# A helical minibinder on an Arf-GAP domain

Let's begin with the surface the binder covers. Our target is an Arf-GAP domain-containing protein from Eumetazoa, and the site spans helix, strand and loop, with exposed nonpolar side chains among charged ones. The partner is a minibinder of 74 residues.

Here is the target: MSSRADKAAKGQKDKHHAILRELVQEPTNKTCAECLAKGPRWSSWSLGVFVCIRCAGIHRNLGVHISKMKSIDLDSWTPEQLQNVLRWGNKRAAEYYECYLPKDFTRPQATHALEAFIRNKYEKKLYIKKDGEPPENPQSKVDRLKNDSREDKEKEKKTTSTASRQRRAEKKVDLSK

And here is the starting binder: MAELLREALQEIVDYKADQGFSERQKRRIRREALRRITPEKIERLLEKAEKSDNVVSIVFDAGEKLFKEALREQ

This is the structural model for those sequences.
């Protein structure tokens, strides 16, 4: 009955929840990606968006091949799932999936109209950015989280002029799992 | 965790009740669903959640069942 892996997983789970809590405080993540309701507590980790409970229900109806849901509060998140929501977020998802919404578009309020809108956006990809691909590797948030630790190899290198931080440090412990 | 689960179940019931029911009906459905969220039900759901990597499905299935039961009233 050894459980040292269980202890490590619990510590990592707590770190992942702290990251999620901070992430949902960013301005565009504070409102549902679909209907703009305040305080989303659910997420499509595969699409990288944060949504309210009604839109979470709609996302469940799309099927797991389009959207995979988790609760911010109740689920454990793997590093891969966390990395994906850090890569996307509501702002980038909108920039990509809603790129060509009509200028006078009004977000639907009724659930059936929301479901149609959500299917058009993610399943049919009617408004997707035409001349681009999904966001590339995200800004360094994931890398910074992965490498927050490590540490310290040389803090005193000042101007050796490697002004090219050709790579961001990475931490595996915080996100691997 | 029990309180978070209770809140999630209530929110799912609220969301389902908001679809095409009068305000009086919504209040009745919410009240009846709240009565059905017993400590024993929460304990069983927590036990299932501890063994699962898909708590969202567990919670939504339970919430939808609560809504249907509250709507049916018996």
């Amino acid at each position: 009955m050894s459980s040292r892996a269980d202890k490590a997983a619990k510590g990592q789970k707590d770190k992942h929840h702290a990251i999620l809590r901070e992430l949902v405080q960013e301005p565009t993540n504070k409102t549902c990606a679909e209907c703009l309701a305040k305080g989303p507590r659910w997420s499509s980790w595969s699409l990288g968006v944060f949504v309210c409970i009604r839109c979470a229900g709609i996302h469940r109806n799309l099927g797991v091949h389009i959207s995979k849901m988790k609760s911010i509060d109740l689920d454990s998140w793997t590093p891969e799932q966390l990395q994906n929501v850090l890569r996307w977020g509501n702002k980038r998802a909108a920039e990509y999936y809603e790129c060509y919404l009509p200028k006078d578009f009004t977000r639907p309020q009724a659930t059936h109209a929301l479901e149609a809108f959500i299917r058009n956006k993610y399943e049919k990809k009617l408004y997707i950015k035409k001349d681009g691909e999904p966001p590339e590797n995200p800004q360094s948030k994931v890398d910074r989280l992965k490498n927050d630790s490590r540490e310290d190899k040389e803090k005193e290198k000042k101007t050796t002029s490697t002004a090219s931080r050709q790579r961001r440090a990475e931490k595996k412990v915080d996100l691997s799992k | 965790m029990a309180e978070l689960l209770r809140e999630a179940l209530q929110e799912i019931v609220d969301y389902k009740a908001d679809q095409g029911f009068s305000e009086r009906q919504k209040r009745r459905i919410r009240r009846e669903a709240l009565r059905r969220i017993t400590p024993e039900k929460i304990e069983r759901l927590l036990e299932k959640a501890e063994k699962s990597d898909n708590v969202v499905s567990i919670v939504f299935d339970a919430g939808e069942k609560l809504f249907k039961e509250a709507l049916r009233e018996q």

On the target, Trp42, Ile53 and Leu74 form a nonpolar patch, bordered by Arg54, Arg60, Lys70, Asp73 and Asp75. The binder covers it mainly with helices 1 and 4. Nothing here is measured: every structure and every effect on binding is a prediction. Each step makes one or two substitutions in the running best and is compared with it.

## The binder's helices and the target's Trp42 and Arg54

Step 1, R24E, is predicted to be binding-neutral. Binder position 24, in helix 2, makes no lasting contact with the target as arginine or glutamate, which probably explains why reversing its charge matters so little. We keep the starting design.

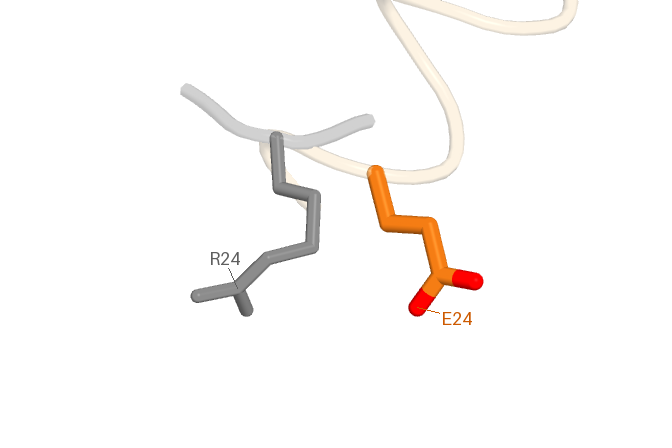
R24E, with no target residue near enough to draw; close-ups show old side chains in gray, new ones in orange and target residues in blue. The close-ups each come from a single predicted structure, whose polar contacts are dashed; the text counts only contacts that most of the models share.

Bottom line on step 2, A8F+F60W: poorer predicted binding. In helix 1, Phe8 reaches beyond the target's Trp42 to Arg41, Ile53 and Leu74. In helix 4, Trp60 picks up the target's Arg54 but gives up Trp42 and Ala56, and the binder's Val55 loses its backbone hydrogen bond to the target's Asp75. The larger rings may not fit together, so we leave both behind.

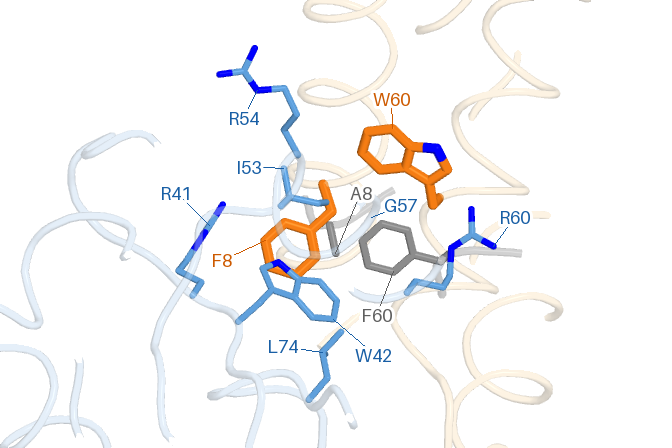
A8F+F60W with target residues including Trp42, Ile53, Arg60 and Leu74.

Once Y15V+Q19E is made in step 3, the predicted interaction with the target is strengthened. The binder's Val15 rests against the target's Arg54, as tyrosine did, while Glu19, in the following loop, only grazes the target's Thr111, which glutamine lay against. The binder's Asp18 gains a salt bridge to that arginine. A smaller residue and added negative charge may suit the arginine, though we cannot separate their effects. This becomes the running best.

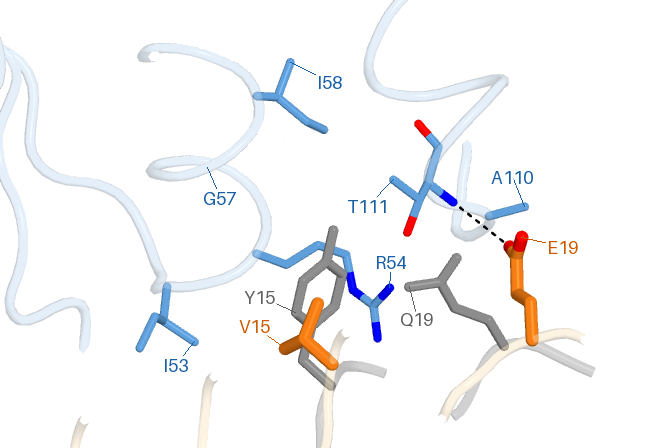
Y15V+Q19E near the target's Ile53, Arg54, Ala110 and Thr111.

Here's the takeaway for step 4, A8K+D18S: predicted binding holds steady. The binder's Lys8 keeps contact with the target's Trp42 and adds a salt bridge to Asp73, while Ser18 gives up the bridge to the target's Arg54. The gain and loss may cancel. Neither substitution is kept.

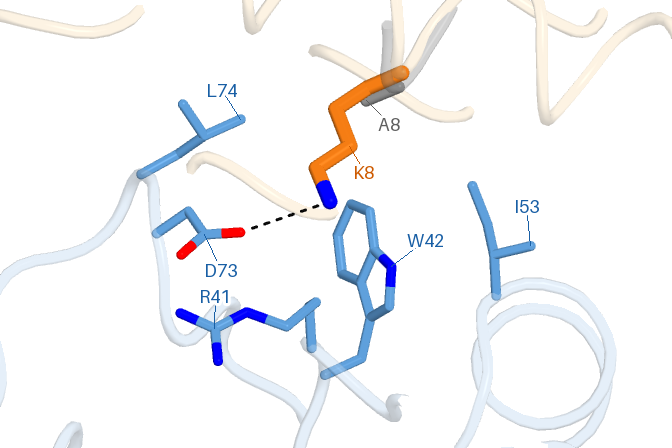
A8K beside the target's Trp42, Ile53, Asp73 and Leu74.

In step 5, the V15Y+V56M variant shows sharply reduced binding in the model. The restored Tyr15 still meets the target's Arg54. In helix 4, Met56 retains the target's Trp42, Arg60 and Met69 but trades Lys70 for Ala56, and the binder's Ala8 slips off Trp42. Extra bulk may shift the helices, but either substitution could be responsible. We drop both.

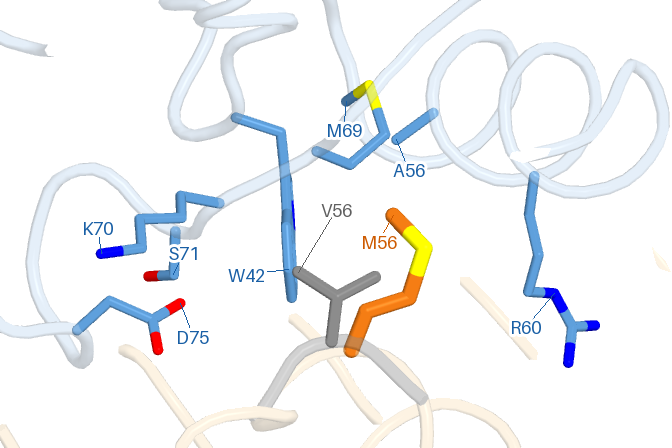
V56M among the target's Trp42, Ala56, Arg60, Met69 and Lys70.

## The start of helix 4 and the target's Arg60

If N54S is introduced in step 6, binding is expected to improve. In the binder loop before helix 4, Ser54 preserves asparagine's hydrogen bond to the backbone of the target's Met69, settles against Lys70 and adds a hydrogen bond to Asp75. The shorter polar side chain probably lets the loop sit closer. This is our new running best.

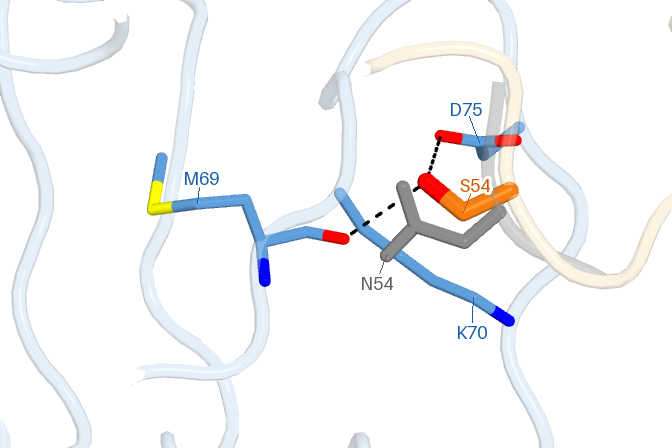
N54S with the target's Met69, Lys70 and Asp75, the old binder overlaid on the new pose.

Step 7, E64D, is binding-neutral in the prediction. Either acid at this helix 4 position forms a salt bridge with the target's Arg60, suggesting that the flexible arginine accommodates both lengths. We stay with Glu64.

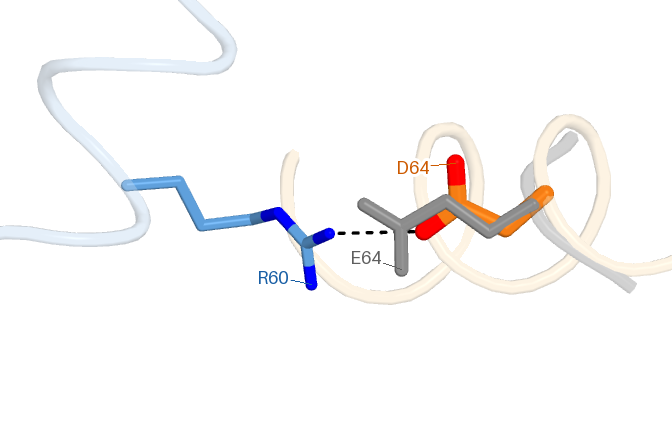
E64D beside the target's Arg60.

Bottom line on step 8, V56L: predicted binding is unaffected. The binder's Leu56 holds on to the target's Trp42, Arg60 and Met69 but not Lys70. The binder's Ser54 loses its contacts with the target's Lys70 and Asp75, while Val55 gains one with Trp42. There appears to be room for leucine but no net benefit, and valine stays.

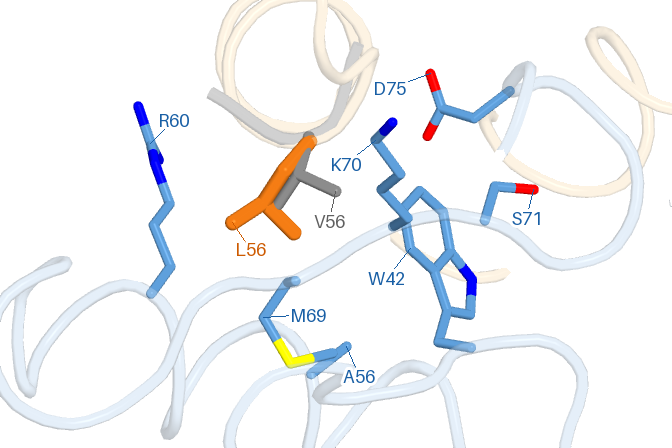
V56L among the target's Trp42, Arg60, Met69 and Lys70.

With A8M+V56E made in step 9, the modelled interaction is preserved as in the running best. The binder's Met8 lies against the target's Trp42 and Leu74, where alanine made only glancing contacts. Glu56 adds a salt bridge to the target's Arg60 and a backbone hydrogen bond to Asp75. But the binder's Ser54 loses its hold on the target's Met69, Lys70 and Asp75, perhaps offsetting those gains. The pair is set aside.

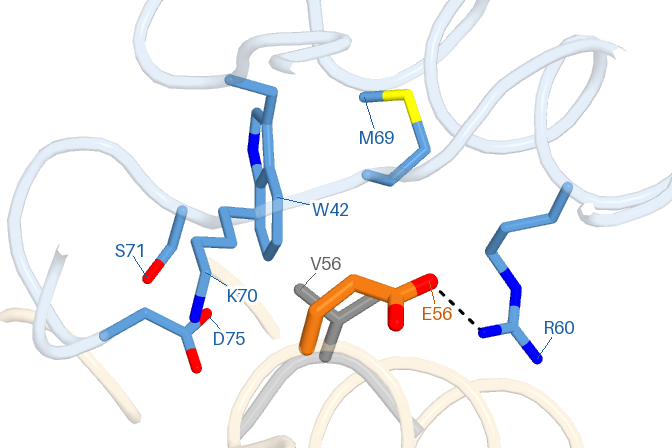
V56E with the target's Trp42, Arg60, Met69 and Asp75, the old binder overlaid on the new pose.

## The target's Ile53 and Leu74

The takeaway for step 10, E11V: predicted binding deteriorates badly. Both glutamate and valine at this helix 1 position touch the target's Ile53, so the local contact doesn't explain it. Farther away, the binder's Glu19 and Ser54 lose hydrogen bonds to the target backbone at Thr111 and Met69, respectively, hinting that the whole binder shifts. A nonpolar neighbour evidently need not call for a nonpolar residue, and Glu11 stays.

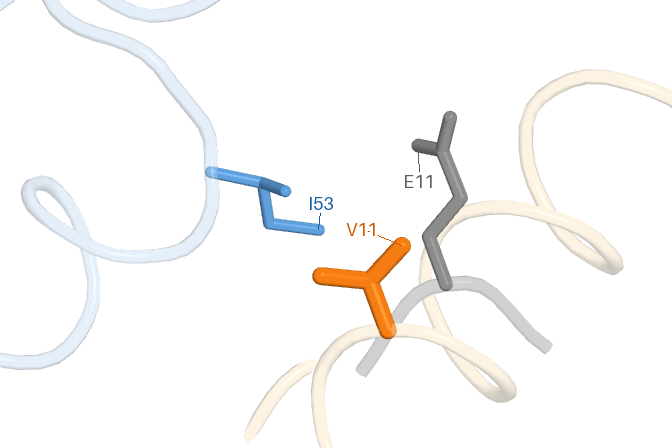
E11V beside the target's Ile53.

In step 11, the V55K+F60E variant shows greatly reduced predicted binding. The binder's Phe60 lay across the target's Trp42, Ile53, Ala56, Gly57 and Arg60; glutamate offers only a salt bridge to that arginine. Lys55 gains a salt bridge to the target's Asp75 but loses valine's backbone hydrogen bond there. The new charge pairs probably cannot repay the lost aromatic packing, although the substitutions are not tested separately. Both are discarded.

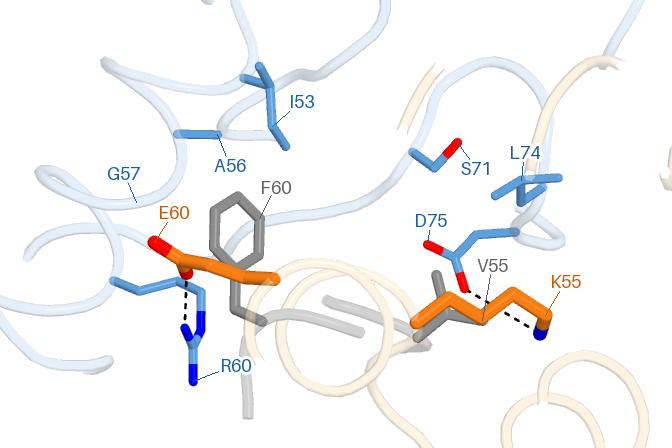
V55K+F60E with target residues including Ile53, Arg60, Leu74 and Asp75.

If we introduce L4Q+E7K in step 12, binding is expected to stay about the same. Early in helix 1, Gln4 touches the target's Asp73 where leucine touched Leu74, and binder position 7 has no persistent partner before or after. This edge seems tolerant, and the running best stands.

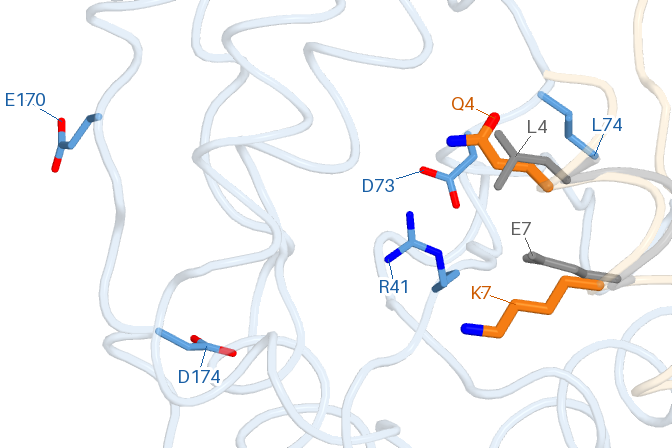
L4Q+E7K near the target's Arg41, Asp73 and Leu74.

Step 13, A8L+V55I, is a predicted loss for binding. The binder's Leu8 reaches the target's Trp42 and Leu74 more fully than alanine, and Ile55 keeps valine's contacts with the target's Leu74 and Asp75. The contacts don't account for the loss, though enlarging both residues beside the same leucine might crowd it. Neither is carried forward.

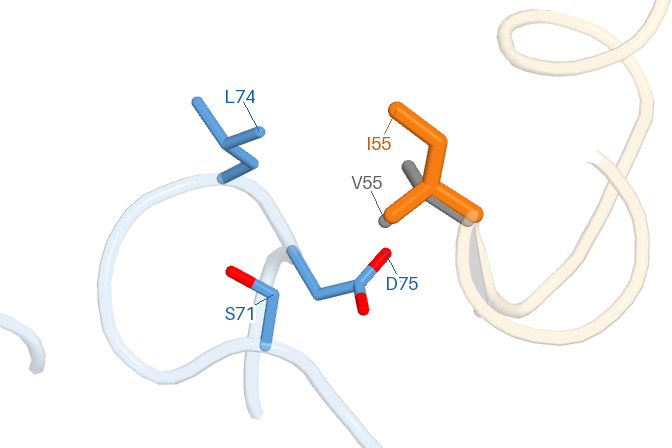
V55I beside the target's Ser71, Leu74 and Asp75.

## The nonpolar patch and its charged border

Bottom line on step 14, A8M+S57N: improved predicted binding. The binder's Met8 spans the target's Trp42, Ile53 and Leu74, and in helix 4, Asn57 hydrogen bonds to the target's Arg60, which serine only brushed. The binder's Asp53 gains a salt bridge to the target's Lys70, though Ser54 loses its bond to Asp75. Flexible methionine may fit the patch well, but it brought no net gain alongside V56E, so credit belongs to the pair. Both enter the running best.

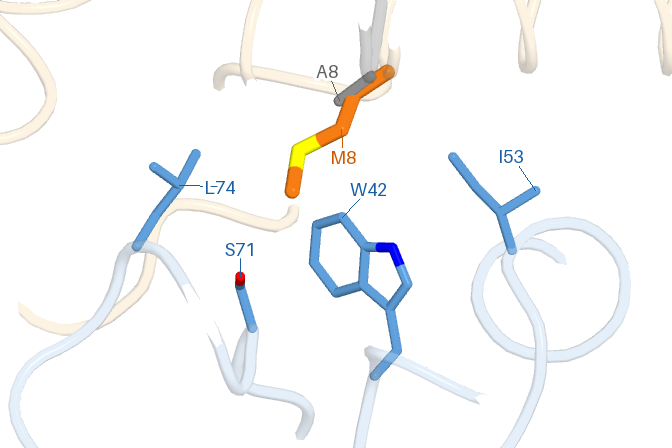
A8M with the target's Trp42, Ile53, Ser71 and Leu74.

Once V15M+D61S is made in step 15, the predicted interaction is undermined. The binder's Met15 adds the target's Ile53 to its contact with Arg54, but the binder's Asp18 loses its salt bridge to that arginine. In helix 4, Ser61 offers the target's Arg60 a hydrogen bond in place of aspartate's salt bridge. Weaker charge pairing at both arginines is a plausible cause, and we keep neither substitution.

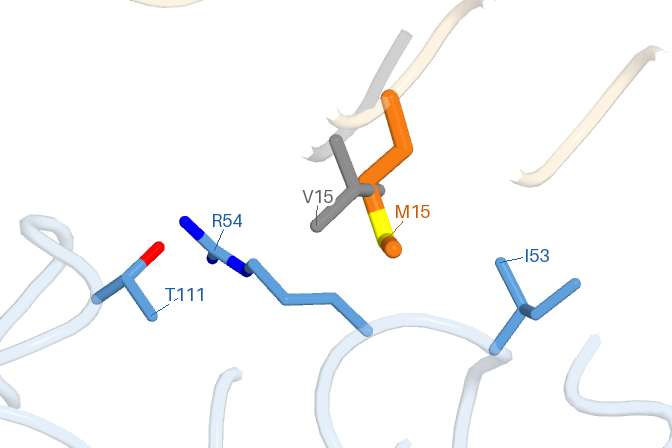
V15M near the target's Ile53, Arg54 and Thr111.

Here's the takeaway for step 16, L4A: computed binding holds steady. Alanine only skims the target's Asp73 and Leu74, where leucine made firm contact. Meanwhile the binder's Leu5 meets the target's Leu74 and Glu7 pairs with Arg41, so neighbours may be compensating. We retain Leu4.

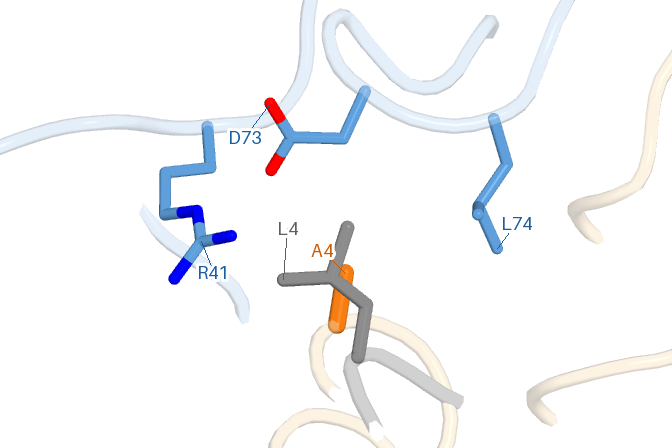
L4A near the target's Arg41, Asp73 and Leu74.

In step 17, the N57Q+E64W variant shows much weaker predicted binding. The binder's Gln57 still hydrogen bonds to the target's Arg60, but Trp64 gives up the salt bridge to it and finds no stable partner. The binder also loses its links to the target's Thr111 and Met69 backbones and its salt bridge to Lys70. Removing the acid is a likely contributor, though not an isolated one. The pair is rejected.

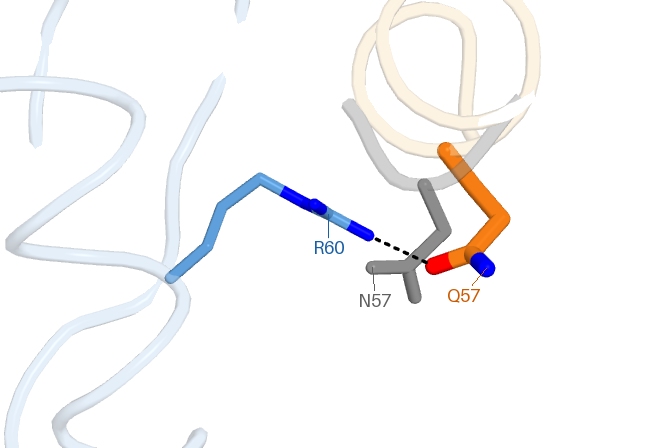
N57Q beside the target's Arg60.

## What this target wants

The overall best design comes from step 14. It carries A8M+Y15V+Q19E+N54S+S57N and is predicted to bind far better than the start, with a confidently modelled interface.

Its sequence is: MAELLREMLQEIVDVKADEGFSERQKRRIRREALRRITPEKIERLLEKAEKSDSVVNIVFDAGEKLFKEALREQ

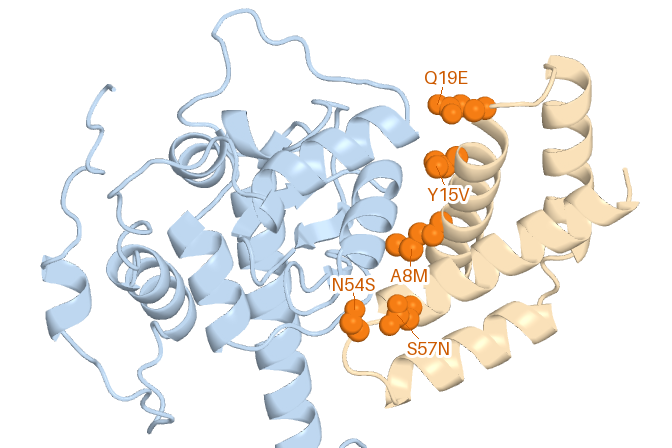
The final complex, with the target pale blue, the binder pale orange and side chains that differ from the start as orange spheres.

The predictions favor a nonpolar centre of moderate bulk: the binder's Met8, Ile12, Val55, Val56 and Phe60 covering the target's Trp42, Ile53 and Leu74. At the border, they favor acids at binder positions 61 and 64, with Asn57, around the target's Arg60, and compact Val15 with Asp18 at the target's Arg54. The binder's Ser54 and Glu19 supply hydrogen bonds to the target backbone, and its Asp53 pairs with the target's Lys70. Binder positions 4, 7 and 24 appear forgiving.

The clearest thing to avoid, by these predictions, is valine in place of the binder's Glu11. Paired substitutions also caution against replacing the binder's Phe60, enlarging its Val15 or Val55, and removing the acids facing the target's Arg60. Above all, the predictions favor a new contact only when the rest of the interface stays well seated.